The target is TdcF, a protein from Enterococcus. The site is a mostly helical surface on which a hydrophobic patch lies among charged and polar side chains, and the binder is an 83-residue minibinder. Every statement about binding is inferred from predicted structures, and neither structures nor outcomes were measured.

Target sequence: MSDKLVQPVGPYSLVRRAGSLLFVSGQLGIDPQTNQLVGGVEKQLSLAIQNVQRILASEGAALSDVVKTTVLLADMDDFKTVNDLYAIYFKEPYPARSTYAVKTLPLHARVEIEVIAQCNE

Starting binder sequence: SVVSPRTRRVARNALIGLGMPDENFTKELAKAVQKALDVAEKYGLNEAQLREQLRKSLKEAFPHFTDEFYDELIDEIIEQMKQ

This is the structural model for those sequences.
Amino acid sequence: MSDKLVQPVGPYSLVRRAGSLLFVSGQLGIDPQTNQLVGGVEKQLSLAIQNVQRILASEGAALSDVVKTTVLLADMDDFKTVNDLYAIYFKEPYPARSTYAVKTLPLHARVEIEVIAQCNE
Amino acid sequence: SVVSPRTRRVARNALIGLGMPDENFTKELAKAVQKALDVAEKYGLNEAQLREQLRKSLKEAFPHFTDEFYDELIDEIIEQMKQ
């Protein structure tokens, strides 16, 4: 798996540490090699989660350290599809989760995910 | 169904080809692929019939993927089997 991170395009950090918590900025299904949004909600979510994984790894953390997820959808009709993919990546004990639809997402993405992880220092 | 090393490799390489490498997804995908391959071997299925079996197994494992994504997975799985 590539270690390349999708760089911020604005005035925000990819990740900020506050005590034992890591706050990861909302991630889109952007291919870090091409810097382009991929097509389809399944590929977008999988790649967004992999982008989260890469960011967490840069801080010594993993998806299993995630305690909260927020999943933003362009359309709530994608909820079950998103759940199927999400369950591949997040296992028990599950993070707390909020899922809701928004009017638009950056780049007209279909899904965005942000996480909070608990990382031992 | 016991997942063969070849089937696991096919599943892993299919996900890599789609830009979605992940060992957990590989594990689940390989189970679905192996189930379809076992049926295909038992009944001597041709490629069109194998594609139908793959779709059935994928829908059992991941019931809410889009038809487009099932198509992409199947196409990539078939391609990797030819490698």
């Amino acid at each position: 798996m590539s270690d390349k991170l999708v760089q911020p395009v604005g005035p925000y950090s990819l990740v900020r540490r506050a005590g034992s918590l890591l706050f990861v900025s909302g991630q889109l299904g952007i291919d870090p090699q091409t810097n382009q949004l991929v097509g389809g909600v399944e590929k977008q979510l999988s790649l967004a989660i992999q982008n989260v994984q890469r960011i967490l790894a840069s801080e010594g953390a993993a998806l299993s350290d995630v305690v909260k997820t927020t999943v933003l959808l362009a359309d709530m009709d994608d909820f079950k599809t998103v759940n199927d993919l999400y369950a591949i990546y997040f296992k028990e004990p599950y993070p707390a989760r909020s899922t809701y639809a928004v009017k638009t997402l950056p780049l007209h993405a279909r899904v965005e995910i942000e996480v909070i992880a608990q990382c031992n220092e | 169904s016991v997942v063969s090393p070849r089937t696991r490799r096919v599943a892993r390489n299919a996900l890599i080809g789609l830009g979605m490498p992940d060992e957990n997804f590989t594990k689940e995908l390989a189970k679905a692929v192996q189930k379809a391959l076992d049926v295909a071997e038992k009944y001597g299925l041709n490629e069109a019939q194998l594609r139908e079996q793959l779709r059935k197994s994928l829908k059992e494992a991941f019931p809410h993927f889009t038809d487009e994504f099932y198509d992409e997975l199947i196409d990539e799985i078939i391609e990797q089997m030819k490698q």

The starting binder meets the target's L85, I88 and Y89, along with its polar E42, K43, S46, Q50, K80, T81 and D84. Each trial mutates the binder and is compared with the reference, the best design so far, which at first is the starting sequence.

## Trial 1: D22M

With D22M, predicted binding is reduced. The binder's loop residue D22 lies against the target's Y89, and methionine keeps that contact. The contacts do not explain the loss, though a short polar side chain may suit this loop better than a long hydrophobic one.

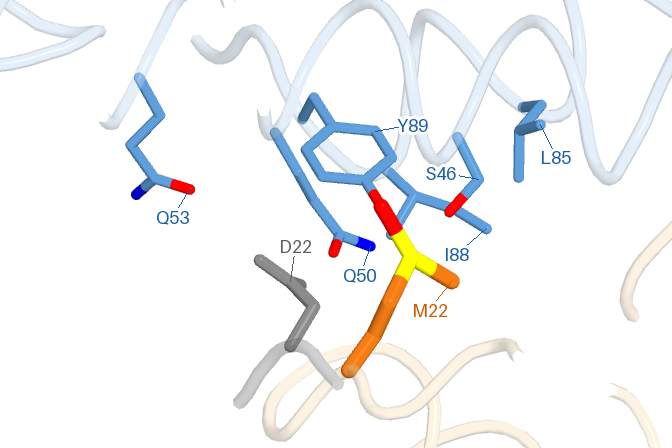
D22M near target S46, Q50, Q53, L85, I88 and Y89, with the old side chain gray, the new one orange and target residues blue. Here and below, any dashes link polar atoms that lie close in one sampled model; the description keeps to bonds found in a majority of the models.

## Trial 2: P21K/F65P/E72K

P21K/F65P/E72K is a much poorer predicted binder, and no reliable complex emerges. In the reference, the backbone of P21 hydrogen-bonds to target Q50, F65 rests on target E42, D84 and L85, and E72 forms a salt bridge with target K43. Removing a ring and reversing a charge could both hurt, but their effects cannot be separated here.

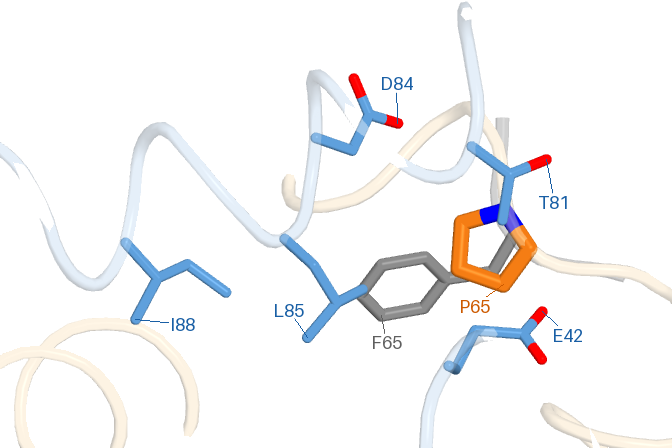
F65P, laid onto the earlier design's pose, with target E42, T81, D84, L85 and I88.

## Trial 3: E72L

Predicted affinity decreases with E72L. Leucine at this position in the binder's fourth helix only grazes target K43 and has no charge to replace the salt bridge. The backbone hydrogen bond from binder P21 to target Q50 also disappears.

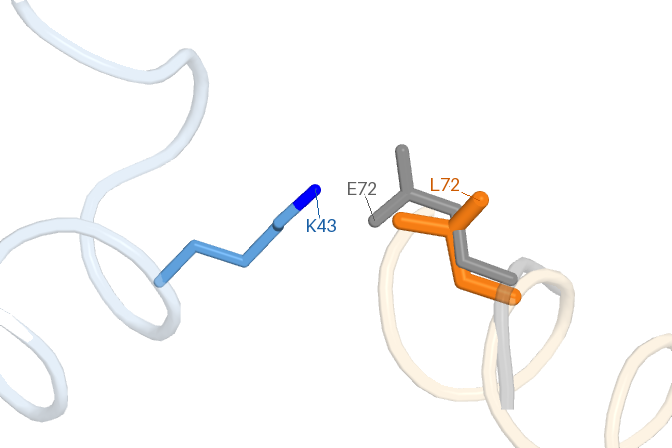
E72L beside target K43.

## Trial 4: P21K/H64D/T66D

P21K/H64D/T66D is predicted to destabilize the complex severely, leaving the binder's placement uncertain. Besides changing P21, which bonds to target Q50, it alters a polar loop. There H64 lies against target K80 and D84 and hydrogen-bonds to T81 and D84, while T66 hydrogen-bonds to target E42. Aspartates facing these acids plausibly repel them, although no mutation is isolated.

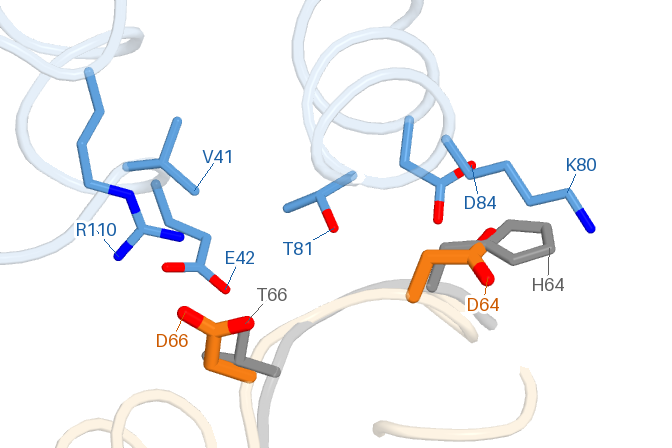
H64D and T66D with target V41, E42, K80, T81, D84 and R110.

## Trial 5: F65R

F65R sharply reduces predicted binding and yields no dependable docked structure. Arginine might seem a good partner for target E42 and D84, but the original loop phenylalanine also covers L85. The result suggests that a nonpolar ring is worth more here than a complementary charge.

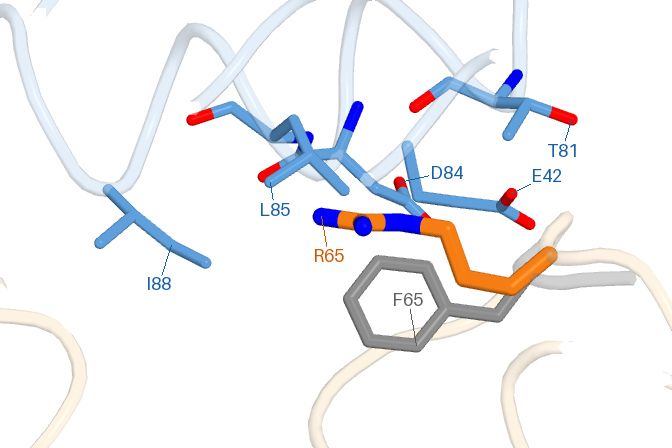
F65R, overlaid on the earlier design's pose, with target E42, T81, D84, L85 and I88.

## Trial 6: E72Y

E72Y gives a far poorer predicted binder. The salt bridge to target K43 is gone, and tyrosine finds no lasting contact with the target. As with leucine, an uncharged side chain appears to be no substitute for the carboxylate.

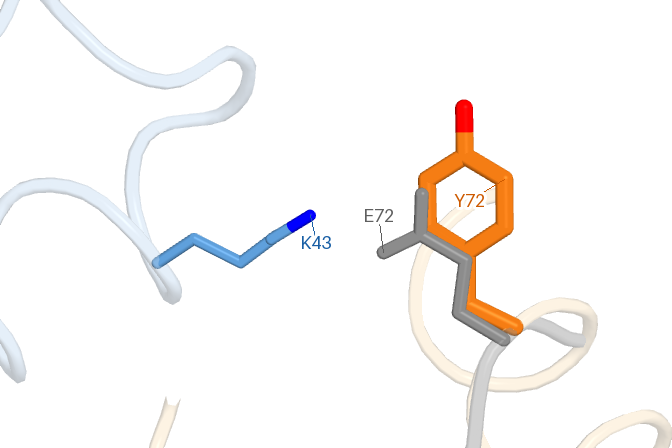
E72Y beside target K43.

## Trial 7: D22S/F25H/E72K

Predicted affinity decreases steeply for D22S/F25H/E72K, which cannot be placed on the target with confidence. The mutations shorten the side chain that meets target Y89, put a polar ring where F25 covers target L85 and I88, and set a positive charge opposite target K43. Any of them could contribute.

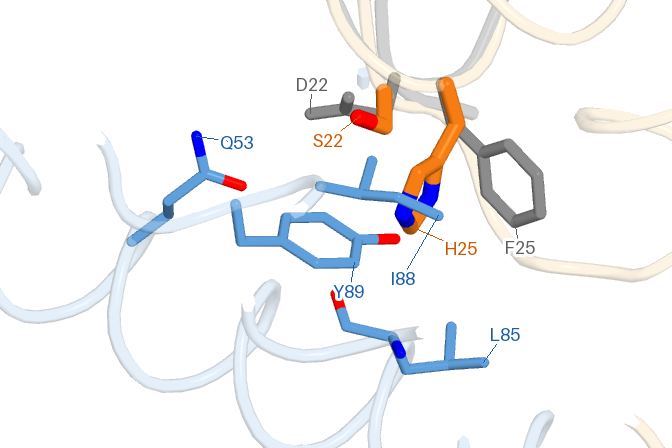
F25H and D22S, laid onto the earlier design's pose, with target Q53, L85, I88 and Y89.

## Trial 8: F25Y

F25Y is predicted to destabilize the complex. Tyrosine, in the binder's second helix, still sits on target L85 and I88, so no lost contact accounts for the result. The added hydroxyl may be costly to accommodate beside these hydrocarbon side chains.

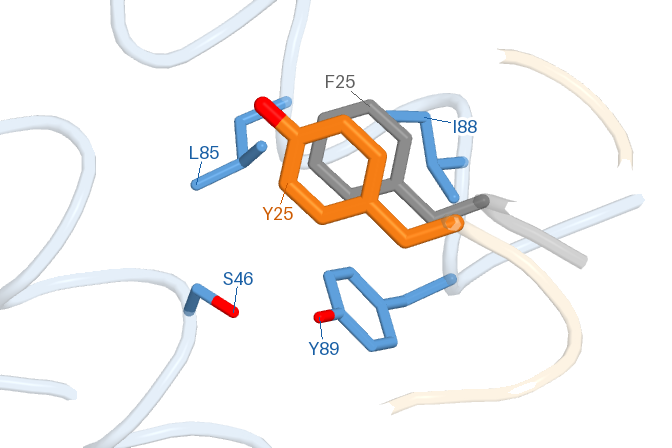
F25Y with target S46, L85, I88 and Y89.

## Trial 9: M20R

For M20R, predicted binding is greatly reduced, and the modelled arrangement becomes unreliable. The loop methionine lies along target K43 and S46, with its backbone bonded to Q50. Arginine probably fits poorly because it brings a bulky positive group close to the lysine.

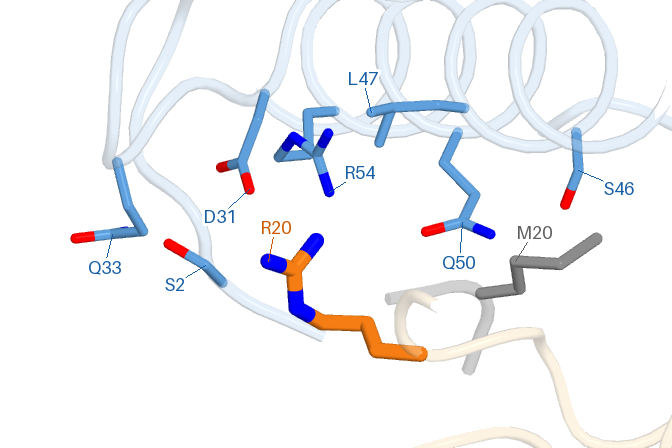
M20R with target S2, D31, Q33, S46, L47, Q50 and R54.

## Trial 10: E72D

E72D leaves predicted binding essentially unchanged. Aspartate is shorter than glutamate but still forms the salt bridge with target K43. Taken with the leucine and tyrosine variants, this suggests that charge matters more than exact length. The reference keeps E72.

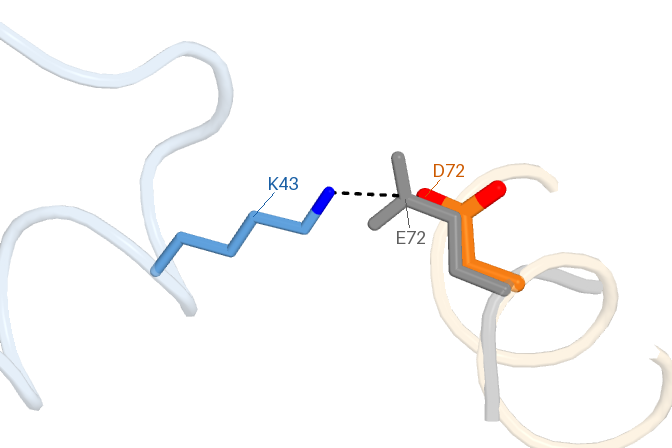
E72D beside target K43.

## Trial 11: F25P

F25P is predicted to destabilize the complex greatly, and no convincing binding mode remains. Proline removes the ring that covers target L85 and I88. It also lacks a backbone NH and may distort the binder's second helix, so both packing and local shape could suffer.

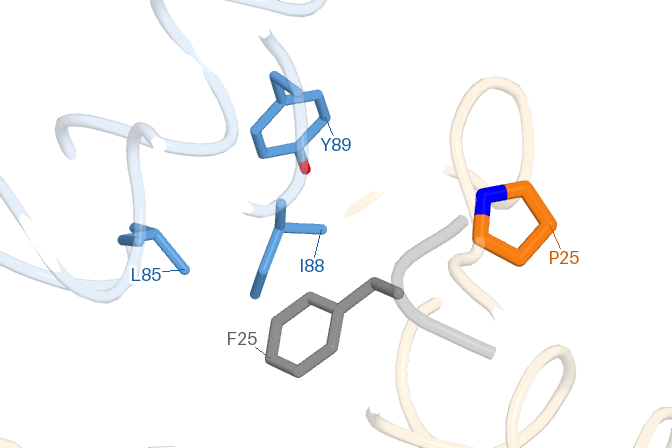
F25P with target L85, I88 and Y89.

## Trial 12: P21I

Predicted affinity is about the same with P21I. The loop position gives up its backbone hydrogen bond to target Q50, and isoleucine instead touches the target's N-terminal M1. The changes may offset each other, or both may matter little. The mutation is not kept.

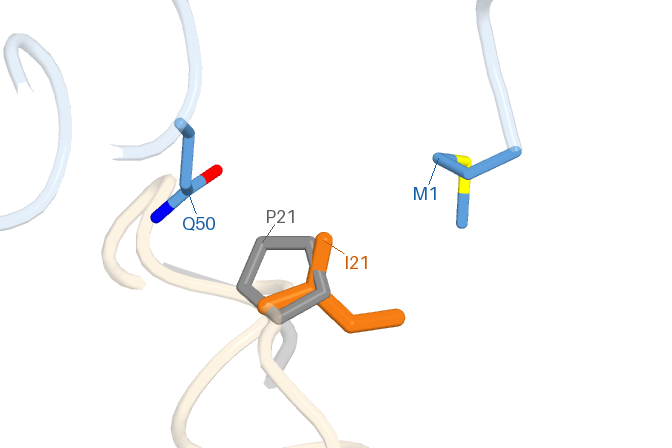
P21I with target M1 and Q50.

## Trial 13: P21E

P21E is a better predicted binder and becomes the reference. Glutamate only brushes target M1 and Q50, and the backbone hydrogen bond to Q50 is absent. These contacts do not explain the gain, but they suggest that this particular bond is dispensable.

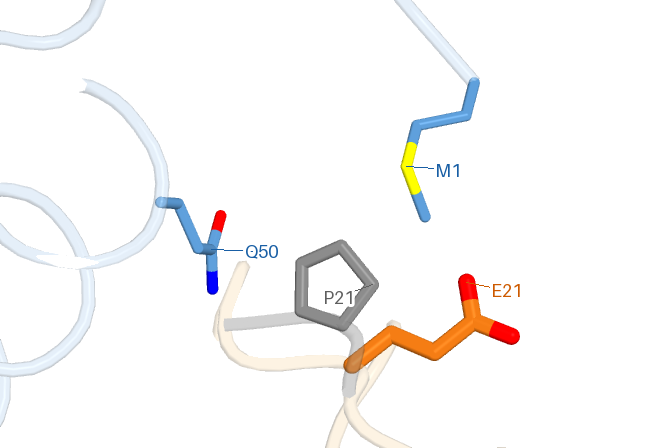
P21E with target M1 and Q50.

## Trial 14: E72L

Made on the reference that carries E21, E72L causes a large decrease in predicted affinity. Once more, a salt bridge to target K43 gives way to a glancing contact. A loss in both backgrounds strengthens the case for an acid at this position.

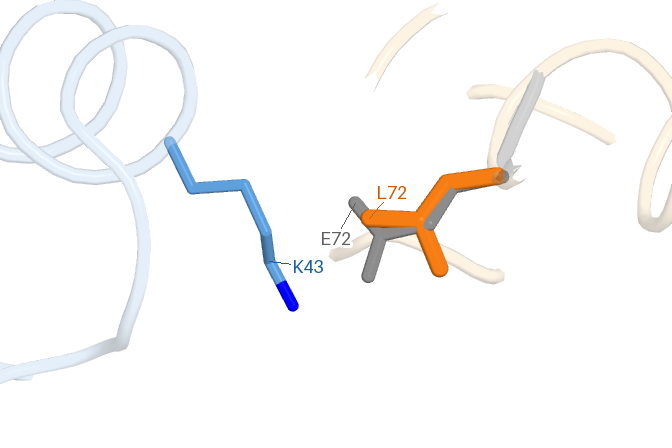
E72L next to target K43.

## Trial 15: N24E

With N24E, predicted binding is little changed. The side chain, in the binder's second helix, shifts from target I88 to Y89. Nearby, binder D22 gains contact with target Q50 and hydrogen-bonds to both Q50 and Y89. Additional contacts need not bring a net benefit, and N24 stays in the reference.

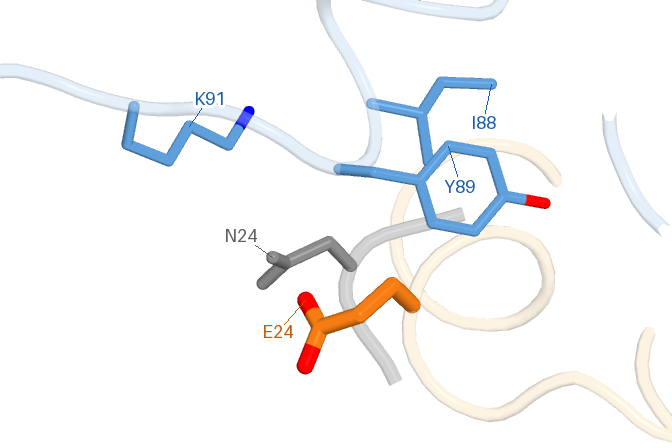
N24E with target I88, Y89 and K91.

## Trial 16: D22N

D22N is predicted to stabilize the complex and joins P21E in the reference. Asparagine lies against target Y89 just as aspartate did, so the contacts offer no explanation. Since methionine is unfavorable here, the advantage may come from removing the charge while staying short and polar.

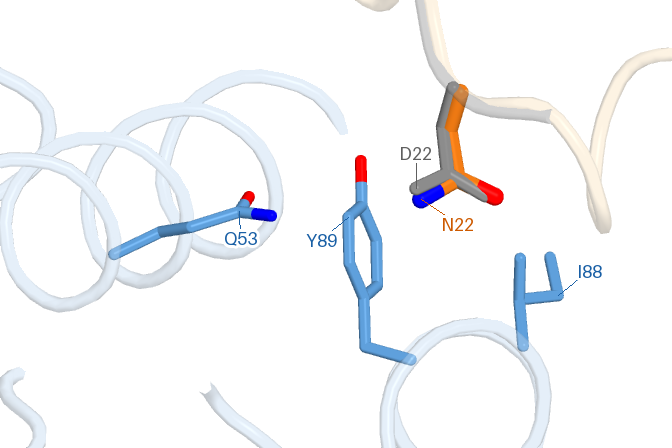
D22N with target Q53, I88 and Y89.

## Trial 17: E21P/Q49E/F62W

Predicted binding is improved by E21P/Q49E/F62W, and all three mutations are carried forward. Where E21 brushed target M1, the restored proline brushes Q50. Binder position 49, in the third helix, makes no persistent target contact before or after. In the loop, W62 keeps the phenylalanine's contact with target I88 and extends to D84, while binder N24 loses contact with I88. The larger ring is a plausible source of the gain, but it is not tested alone.

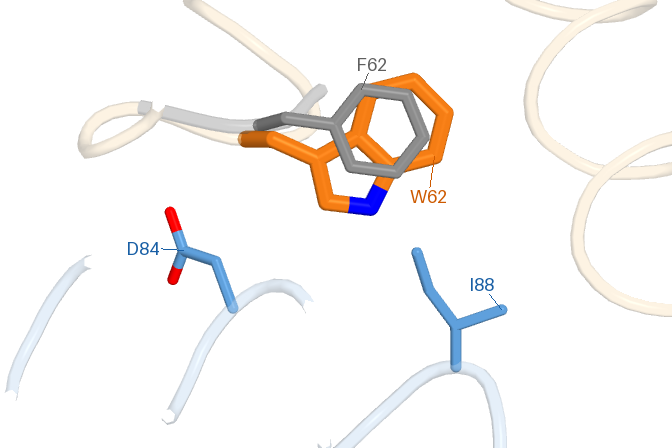
F62W with target D84 and I88.

## The final design

The best design overall is that of trial 17, which differs from the start by D22N/Q49E/F62W. It is a far better predicted binder than the starting sequence, and its interface is modelled with confidence.

Final binder sequence: SVVSPRTRRVARNALIGLGMPNENFTKELAKAVQKALDVAEKYGLNEAELREQLRKSLKEAWPHFTDEFYDELIDEIIEQMKQ

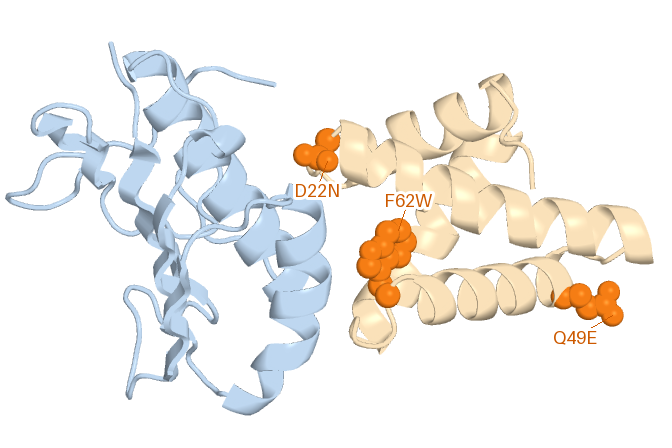
The final complex, with the target pale blue, the binder pale orange and side chains that differ from the start as orange spheres.

## What the target wants from a binder

The predictions favor aromatic cover for the target's L85 and I88, supplied by binder F25, F65 and W62, with M20 reaching from L85 to K43 and S46. Phenylalanine is preferred to tyrosine or proline at position 25, and arginine is best avoided at 20 and 65. Tryptophan at 62 is supported only as part of a combined change.

Around this patch, the predictions favor matched polar groups. Target K43 calls for glutamate or aspartate at binder position 72, where leucine and tyrosine fare poorly. Target Y89 is best met by asparagine at 22, among the residues tried. Binder H64 and T66 hydrogen-bond to the target's T81, D84 and E42, and acids at these binder positions look risky, though that evidence comes from a combined mutation. Positions 21 and 24 appear more tolerant, and an extra hydrogen bond near them is no assurance of better predicted binding.